The chemical problem at this site was to cover an exposed hydrophobic patch on a helix while also satisfying the charged side chains and the strand edge beside it. The target was a response regulatory domain-containing protein from Tessaracoccus, and the binder a nanobody. All structures and outcomes here were computational predictions, assessed at the interface rather than measured.

Target: MSPTVLVVEDDADVRSLIAFALGLDESWRVLTADSVAAALTVLESDGDVDIVLTDGQLGDGTSETVRAAAAPRPVVLLSAWADGPSANRVPETGYAVRIAKPFDPMTLSAALSSALAARSQHPDGE

Starting nanobody: QVQLQESGGGLVQPGGSLTLSCAASGYTFSDSDMGWFRQAPGKENEGVAAIFASYGLLTYADSVKGRFTISRDNAKDTVYLRMNSLKPEDTAIYYCASGRIDDKGSEYKMYWGQGTQVTVSS

Here is the predicted structure of the unmutated complex.
Amino acid sequence: MSPTVLVVEDDADVRSLIAFALGLDESWRVLTADSVAAALTVLESDGDVDIVLTDGQLGDGTSETVRAAAAPRPVVLLSAWADGPSANRVPETGYAVRIAKPFDPMTLSAALSSALAARSQHPDGE
Amino acid sequence: QVQLQESGGGLVQPGGSLTLSCAASGYTFSDSDMGWFRQAPGKENEGVAAIFASYGLLTYADSVKGRFTISRDNAKDTVYLRMNSLKPEDTAIYYCASGRIDDKGSEYKMYWGQGTQVTVSS
């Protein structure tokens, strides 16, 4: 059975691009959210999410809130190469993997699979 | 009901060309993302190329860039993969895929075809 990824991205075109790239070869069941609020709703109502892929900056907040709600599931961060002024950057601590923008959508599935496999090597979270 | 039907596969010599077609039915074609993936014997599935609905963005696996071209014809509800300069490592079953957000707004629905065989050998 394919694992489930929640893609959190407020740009509809980027969200669709990521979702399709992850679902293309049958590796993933893909859920989407366009905001922090939508992501929290999905995480609260769907116990089958295995991993989250989220943009660092969203229209109604940042990935930090999504990461907190997703725990102990691995969270992969999409972040700009230059994250802007350092006062606004999202900390990299607490994320399984960081993927710099711009990214190659055809590489996302491998990155997420690696993050999910690494979780199974350390099953001691509570 | 969504259906995807691939055609155009076959046996071709190295350096040759093929064009694959994927005919779609049962949904609004112009609203869907479309793409191709392949599975070679003993290998995992590999995404090959995609064309996205919202602005026609094209993306390719590095292994096929410059050799393969994806295109769509919305009047015929068909997506194409033109494959040039074929190599033995391109031998695989090629599958068409389609995707869109469901009517409820949270699940990205994927549909896949049955596959067409491409064999590149001397």
């Amino acid at each position: 059975m394919s694992p489930t990824v929640l893609v959190v991205e407020d740009d509809a075109d980027v969200r669709s691009l990521i979702a399709f790239a992850l679902g293309l070869d049958e590796s993933w069941r893909v859920l989407t959210a366009d905001s922090v609020a939508a992501a929290l709703t999905v995480l609260e109502s769907d116990g089958d999410v295995d991993i989250v892929l989220t943009d660092g900056q969203l229209g109604d907040g940042t990935s930090e809130t999504v990461r907190a709600a997703a725990a102990p599931r691995p969270v992969v961060l999409l972040s700009a190469w230059a994250d802007g002024p350092s006062a606004n950057r999202v900390p990299e601590t607490g994320y399984a993997v960081r993927i710099a923008k711009p990214f190659d959508p055809m590489t996302l599935s491998a990155a997420l699979s690696s993050a999910l496999a690494a979780r199974s090597q350390h099953p001691d979270g509570e | 009901q969504v259906q995807l039907q691939e055609s155009g596969g076959g046996l071709v010599q190295p350096g040759g060309s093929l064009t694959l077609s994927c005919a779609a039915s049962g949904y609004t074609f112009s609203d869907s993302d479309m793409g191709w993936f392949r599975q070679a014997p003993g290998k995992e599935n590999e995404g090959v190329a995609a064309i996205f609905a919202s602005y026609g963005l094209l993306t390719y696996a590095d292994s096929v860039k410059g050799r393969f071209t994806i295109s769509r014809d919305n009047a015929k509800d068909t997506v194409y993969l033109r494959m040039n300069s074929l190599k033995p490592e391109d031998t695989a079953i090629y599958y068409c895929a389609s995707g869109r957000i469901d009517d409820k707004g949270s699940e990205y629905k994927m549909y896949w075809g049955q596959g067409t065989q491409v064999t590149v050998s001397s």

Numbering ran sequentially along each chain, without an antibody scheme. At the start, binder Asp33, Ala50, Phe52, Ala97, Tyr108 and Met110 surrounded target Phe20. CDR2 reached target Asp13 and Leu17, CDR3 paired its backbone with target Val30 and Thr32, and the framework lay against target Leu24 to Glu26. Each variant was made from the best nanobody so far, the baseline.

Benchmarked against the starting design, a variant with tyrosine in place of Phe52 and glycine in place of Ser106 ranked higher for predicted binding and became the baseline. The tyrosine still rested on target Leu17 and Phe20, while the glycine added a second backbone hydrogen bond to target Thr32. Binder Thr59 also reached target Met106. Either mutation could have supplied the gain.

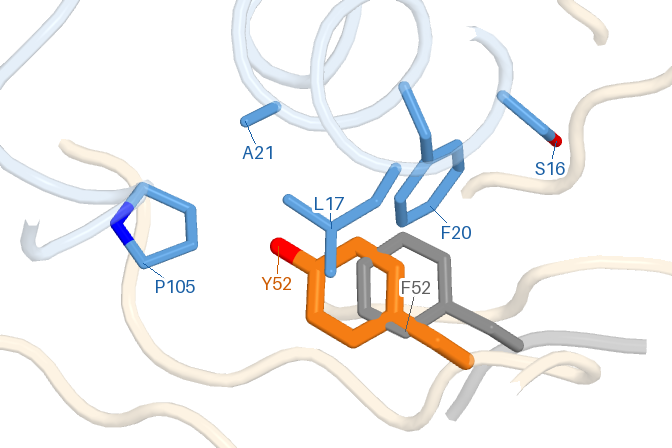
Tyrosine (orange) in place of Phe52 (gray), with target residues including Leu17, Phe20 and Pro105 in blue. Throughout, dashed lines are the polar contacts of just the one model drawn; the text counts only contacts that most of the models share.

With valine in place of Gly99 and tryptophan in place of Tyr108, the nanobody was predicted to bind far less readily. No reliable pose emerged. Both original residues had been near target Phe20, so added bulk may have crowded the helix.

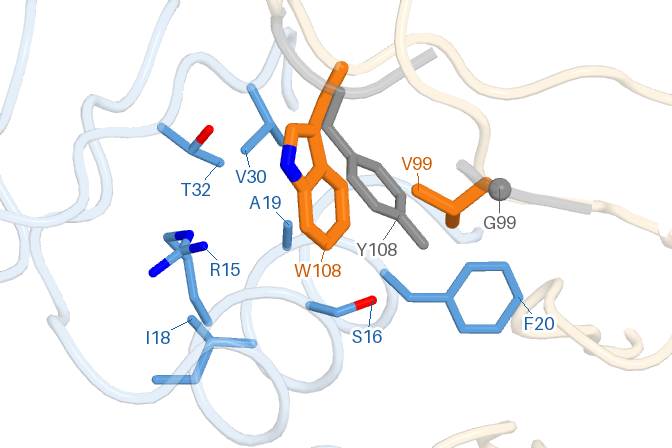
Tryptophan in place of Tyr108 and valine in place of Gly99, overlaid on the earlier pose beside target Ala19, Phe20 and Val30.

A variant with alanine in place of Gly35, aspartate in place of Ser98, alanine in place of Ile101 and methionine in place of Gly106 performed far worse than the baseline in the modelling. Binder Ala35 met target Phe20 and the methionine reached target Val42, but framework contacts with target Asp25 and Glu26 were lost. The added methyl at 35 may have displaced the framework, or the aspartate may have been costly near a hydrophobic ring.

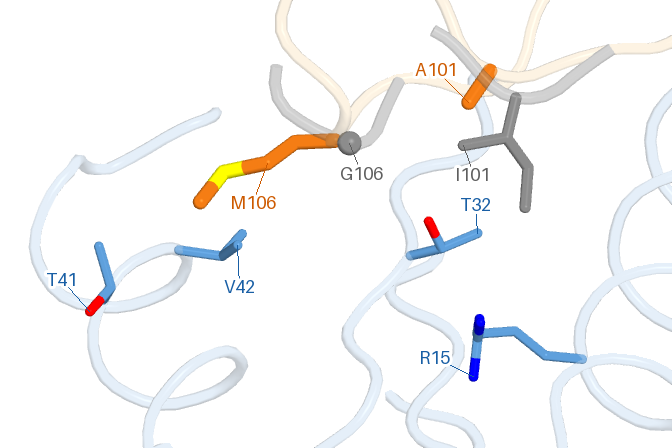
Methionine in place of Gly106 and alanine in place of Ile101, with target Arg15, Thr32 and Val42.

Putting phenylalanine in place of Tyr52, glutamine in place of Tyr55, leucine in place of Gly106 and histidine in place of Tyr108 lowered the predicted ranking. The histidine preserved the tyrosine's contacts, but the glutamine gave up the packing against target Asp13 and Leu17. Framework hydrogen bonds to the backbone of target Leu24 and Asp25 also disappeared. The leucine's new contacts with target Leu31 and Val42 apparently did not compensate.

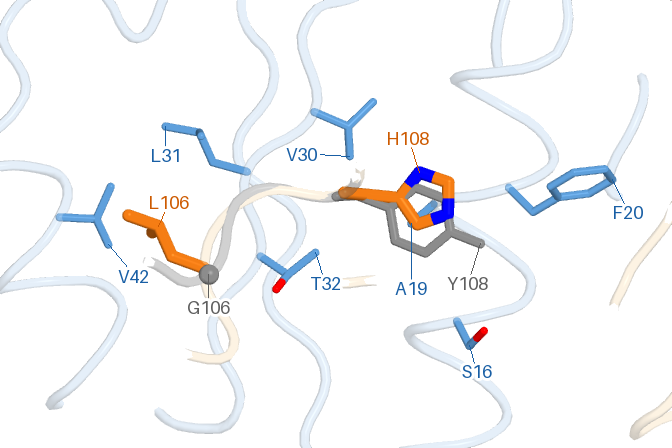
Histidine in place of Tyr108 and leucine in place of Gly106, with target Phe20, Val30 and Leu31.

Given tyrosine in place of Ala97 and threonine in place of Gly106, the nanobody was expected to bind far less readily. The threonine kept both backbone bonds to target Thr32. The tyrosine reached target Leu24 as well as Phe20, yet binder Asp33 lost its bond to target Ser16, and binder Phe37 left target Asp25 and Glu26. The large ring may have wedged the surfaces apart.

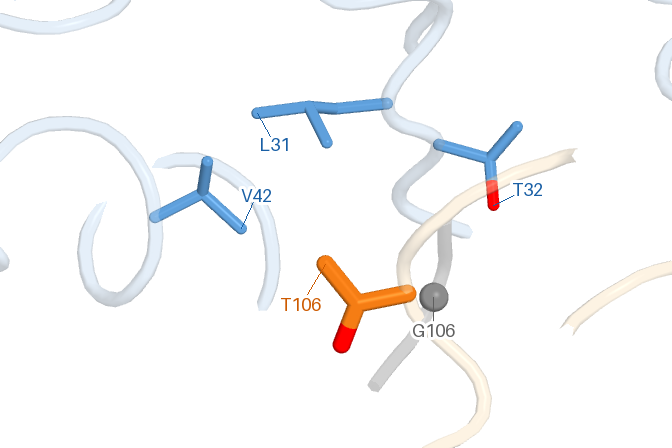
Threonine in place of Gly106, with target Leu31, Thr32 and Val42.

The variant with asparagine in place of Asp33 performed better in the prediction and became the baseline. The side chain stayed against target Phe20 but now hydrogen-bonded to the backbone of target Ser16, a residue that binder Tyr108 also began to touch. An amide can donate a hydrogen bond and costs less to bury than a carboxylate, which may explain the gain in this background.

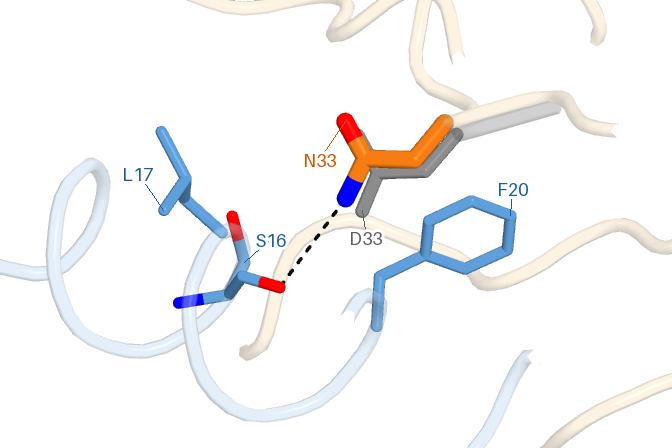
Asparagine in place of Asp33, with target Ser16, Leu17 and Phe20.

Against that baseline, glycine in place of Tyr108 ranked far lower for predicted binding. The complex could not be modelled with confidence. The tyrosine had covered target Ser16, Ala19, Phe20 and Val30, so its removal probably left a gap between helix and strand and loosened the paired backbone.

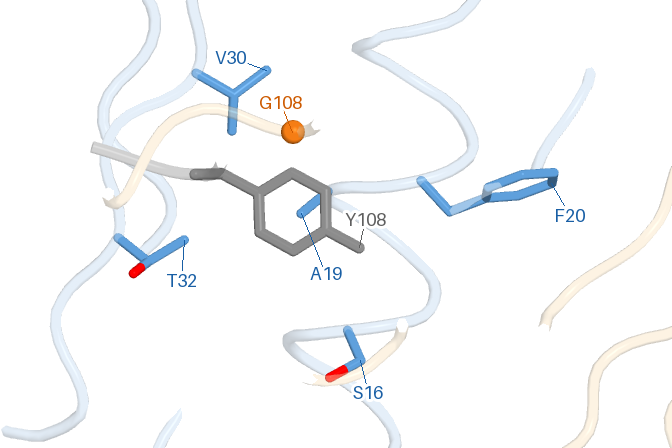
Glycine in place of Tyr108, with target Ala19, Phe20 and Val30.

With leucine in place of both Gly99 and Gly105, threonine in place of Asp102 and lysine in place of Gly106, the nanobody was predicted to bind far less readily. There was no dependable pose to interpret. Glycines allow tight turns and close approach, and losing three may have disrupted CDR3's fit along the target strand.

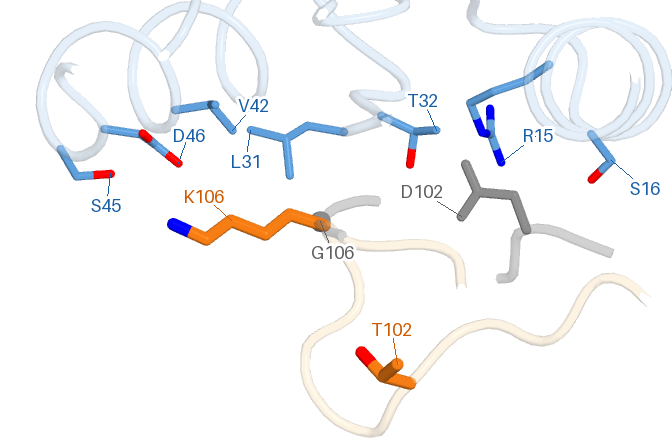
Lysine in place of Gly106 and threonine in place of Asp102, with target Arg15, Thr32 and Val42.

A variant carrying tyrosine in place of Gly35 and glycine in place of Ser54 performed far worse computationally. Its placement was uncertain. Binder Gly35 had lain just within reach of target Phe20 and Leu24, where a ring might not fit, and the other mutation removed the hydroxyl that had bonded to target Asp13.

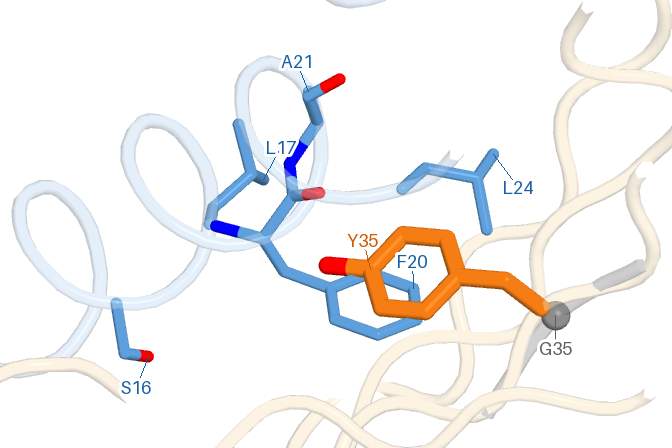
Tyrosine in place of Gly35, overlaid on the earlier pose beside target Phe20 and Leu24.

Threonine in place of Ser54, tryptophan in place of Tyr55, tyrosine in place of Ile101 and serine in place of Gly106 together ranked about level for predicted binding, so the baseline stood. Binder Tyr101 bonded to the backbone of target Ser16 and leaned on target Thr32, while CDR2 lost its hydrogen bond to target Asp13 and the packing from position 55. Gains and losses may have cancelled.

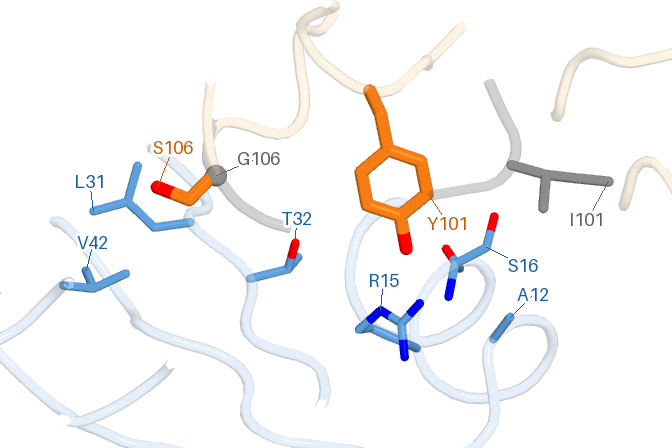
Serine in place of Gly106 and tyrosine in place of Ile101, with target Ser16 and Thr32.

With aspartate in place of Gly35 and phenylalanine in place of Tyr55, the nanobody was expected to bind far less readily. No convincing arrangement was found. A charge buried beside target Phe20 and Leu24 seemed a likelier cause than the missing hydroxyl.

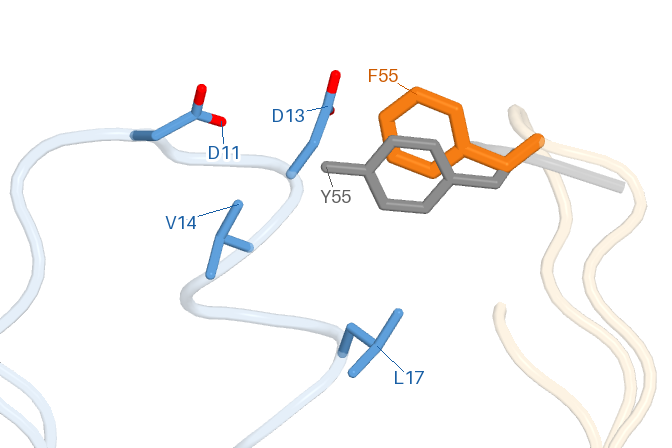
Phenylalanine in place of Tyr55, overlaid on the earlier pose beside target Asp13, Val14 and Leu17.

A variant with arginine in place of both Asn33 and Tyr52, glycine in place of Asp102 and aspartate in place of Gly106 performed far worse in the modelling. It too lacked a trustworthy pose. Binder positions 33 and 52 had both touched target Phe20, plausibly a poor setting for long, charged side chains.

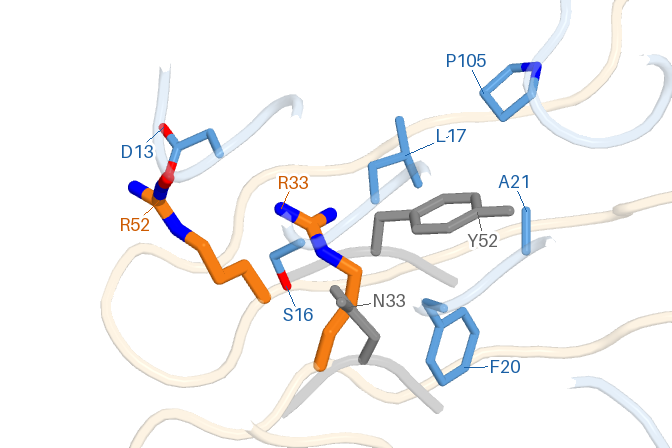
Arginine in place of Asn33 and Tyr52, with target Ser16, Leu17 and Phe20.

Compared with the baseline, isoleucine in place of Tyr52 with tyrosine in place of Leu57 ranked about equally for predicted binding and was not kept. The isoleucine still covered target Leu17 and Phe20, and the new tyrosine joined it on Leu17, although packing on target Pro105 was lost. Position 52 apparently did not require a ring, at least in this pairing.

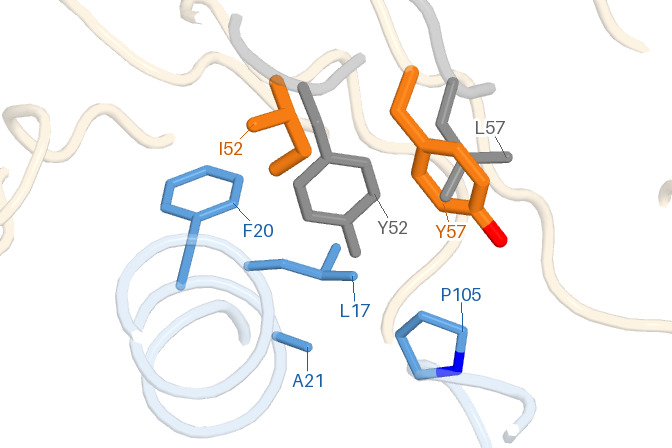
Isoleucine in place of Tyr52 and tyrosine in place of Leu57, with target Leu17, Phe20 and Pro105.

With phenylalanine in place of Tyr55, lysine in place of Arg100, threonine in place of Gly105 and leucine in place of Tyr108, the nanobody was predicted to bind more readily, and all four entered the baseline. The phenylalanine added contact with hydrophobic target Val14. The leucine gave up target Ser16 and Phe20 but held Ala19, Val30 and the backbone pairing, while binder Ile101 settled against target Arg15 and Ala19. The lysine and threonine made no lasting contact, suggesting that repacking drove the gain, though no mutation was isolated.

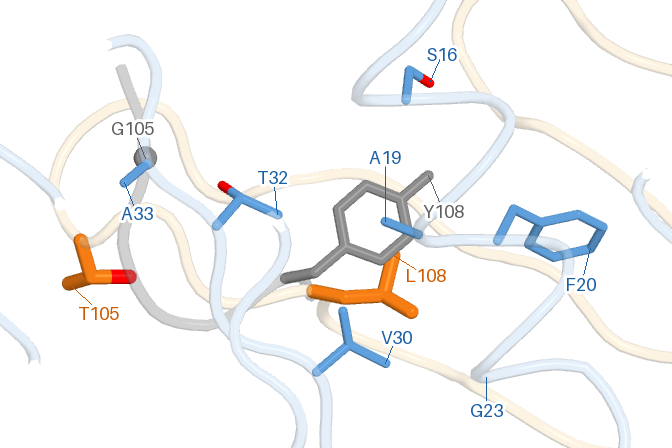
Leucine in place of Tyr108 and threonine in place of Gly105, with target Ala19, Val30 and Thr32.

A variant with aspartate in place of Asn33, alanine in place of Ser54, serine in place of Asp103 and arginine in place of Lys104 performed on par in the prediction and was set aside. The aspartate retained target Ser16 and Phe20, the alanine lost the hydrogen bond to target Asp13, and the other two made no steady contact. The contacts did not explain why asparagine's earlier advantage went unseen here.

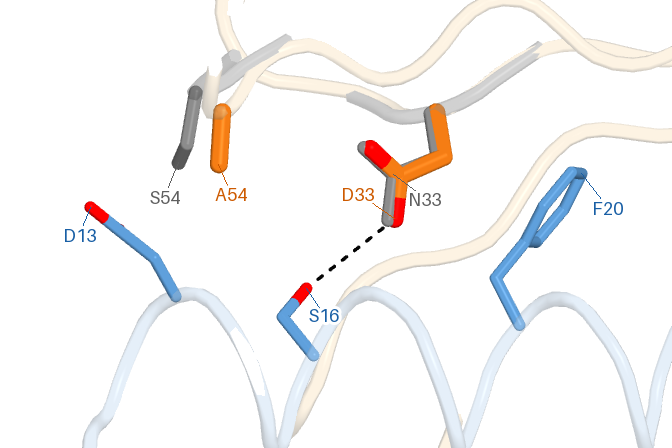
Aspartate in place of Asn33 and alanine in place of Ser54, with target Asp13, Ser16 and Phe20.

Arginine in place of Ser54 ranked about equally for computed binding, leaving the baseline unchanged. A salt bridge replaced the hydrogen bond to target Asp13, perhaps earning only enough to pay for desolvating and ordering the long side chain.

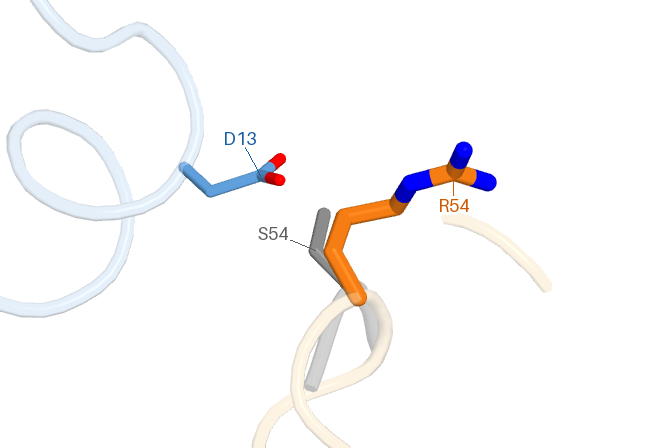
Arginine in place of Ser54, with target Asp13.

With glycine in place of Ser54, the nanobody was predicted to bind much as before, and serine stayed. Contact with target Asp13 nearly vanished, so it seemed to contribute little. This also pointed to Tyr35 as the likely problem in the earlier variant that paired it with this mutation.

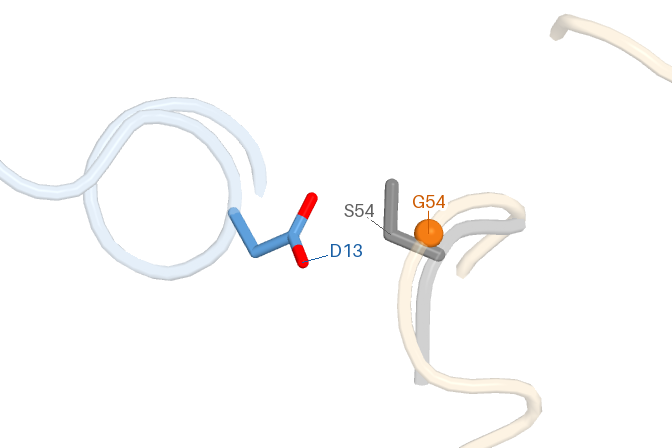
Glycine in place of Ser54, with target Asp13.

The variant with proline in place of Gly35 and aspartate in place of Glu107 performed far worse than the baseline in the modelling. Its pose was unresolved. Proline could have distorted the binder strand facing target Phe20, and the shorter acid could have weakened the salt bridge to target Arg29.

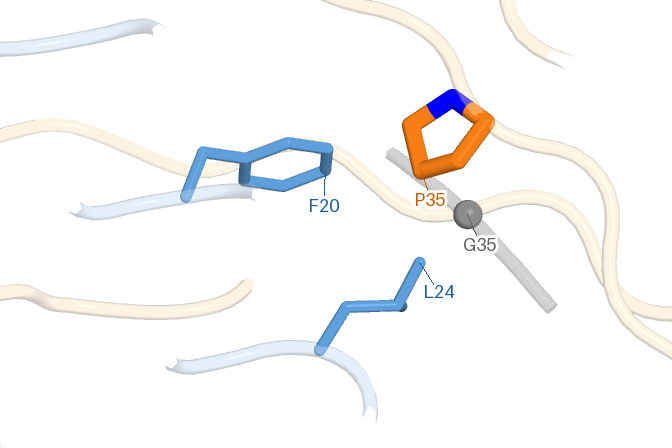
Proline in place of Gly35, with target Phe20 and Leu24.

The best design overall therefore carried Asn33, Tyr52, Phe55, Lys100, Thr105, Gly106 and Leu108. It ranked far above the start for predicted binding, with a confidently modelled interface.

Final nanobody: QVQLQESGGGLVQPGGSLTLSCAASGYTFSDSNMGWFRQAPGKENEGVAAIYASFGLLTYADSVKGRFTISRDNAKDTVYLRMNSLKPEDTAIYYCASGKIDDKTGELKMYWGQGTQVTVSS

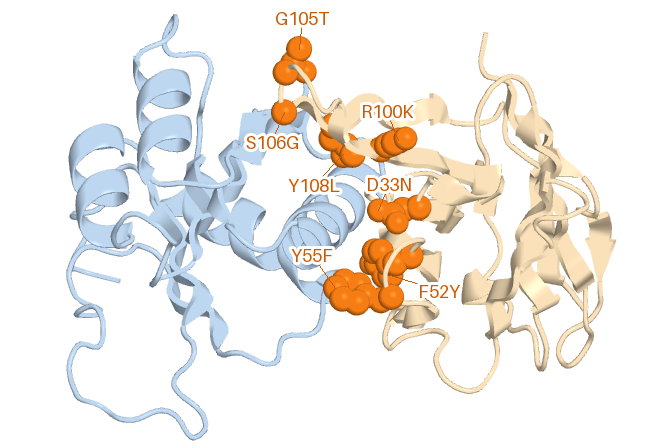
The final complex, with the target pale blue, the binder pale orange and the mutated side chains as orange spheres.

The predictions favored a binder that enclosed target Phe20 and Leu17 without crowding them. That meant a largely hydrophobic side chain at binder position 52, phenylalanine or tyrosine at 55 and a compact hydrogen-bonding residue at 33, where asparagine won the only direct comparison. Along the target strand, they favored backbone pairing from binder positions 106 and 108, with glycine or perhaps serine at 106 and leucine or tyrosine at 108 to cover target Ala19 and Val30. The best design also retained binder Glu107 against target Arg29, and the framework contacts with target Leu24 to Glu26. Binder position 54 was permissive.

They disfavored stripping the side chain from binder position 108. Every variant replacing binder Gly35, Ala97 or Gly99 also fared far worse, as did the one with arginines at 33 and 52. Those mutations always came with others, but together they suggested keeping the small residues around target Phe20 small and avoiding new charge there.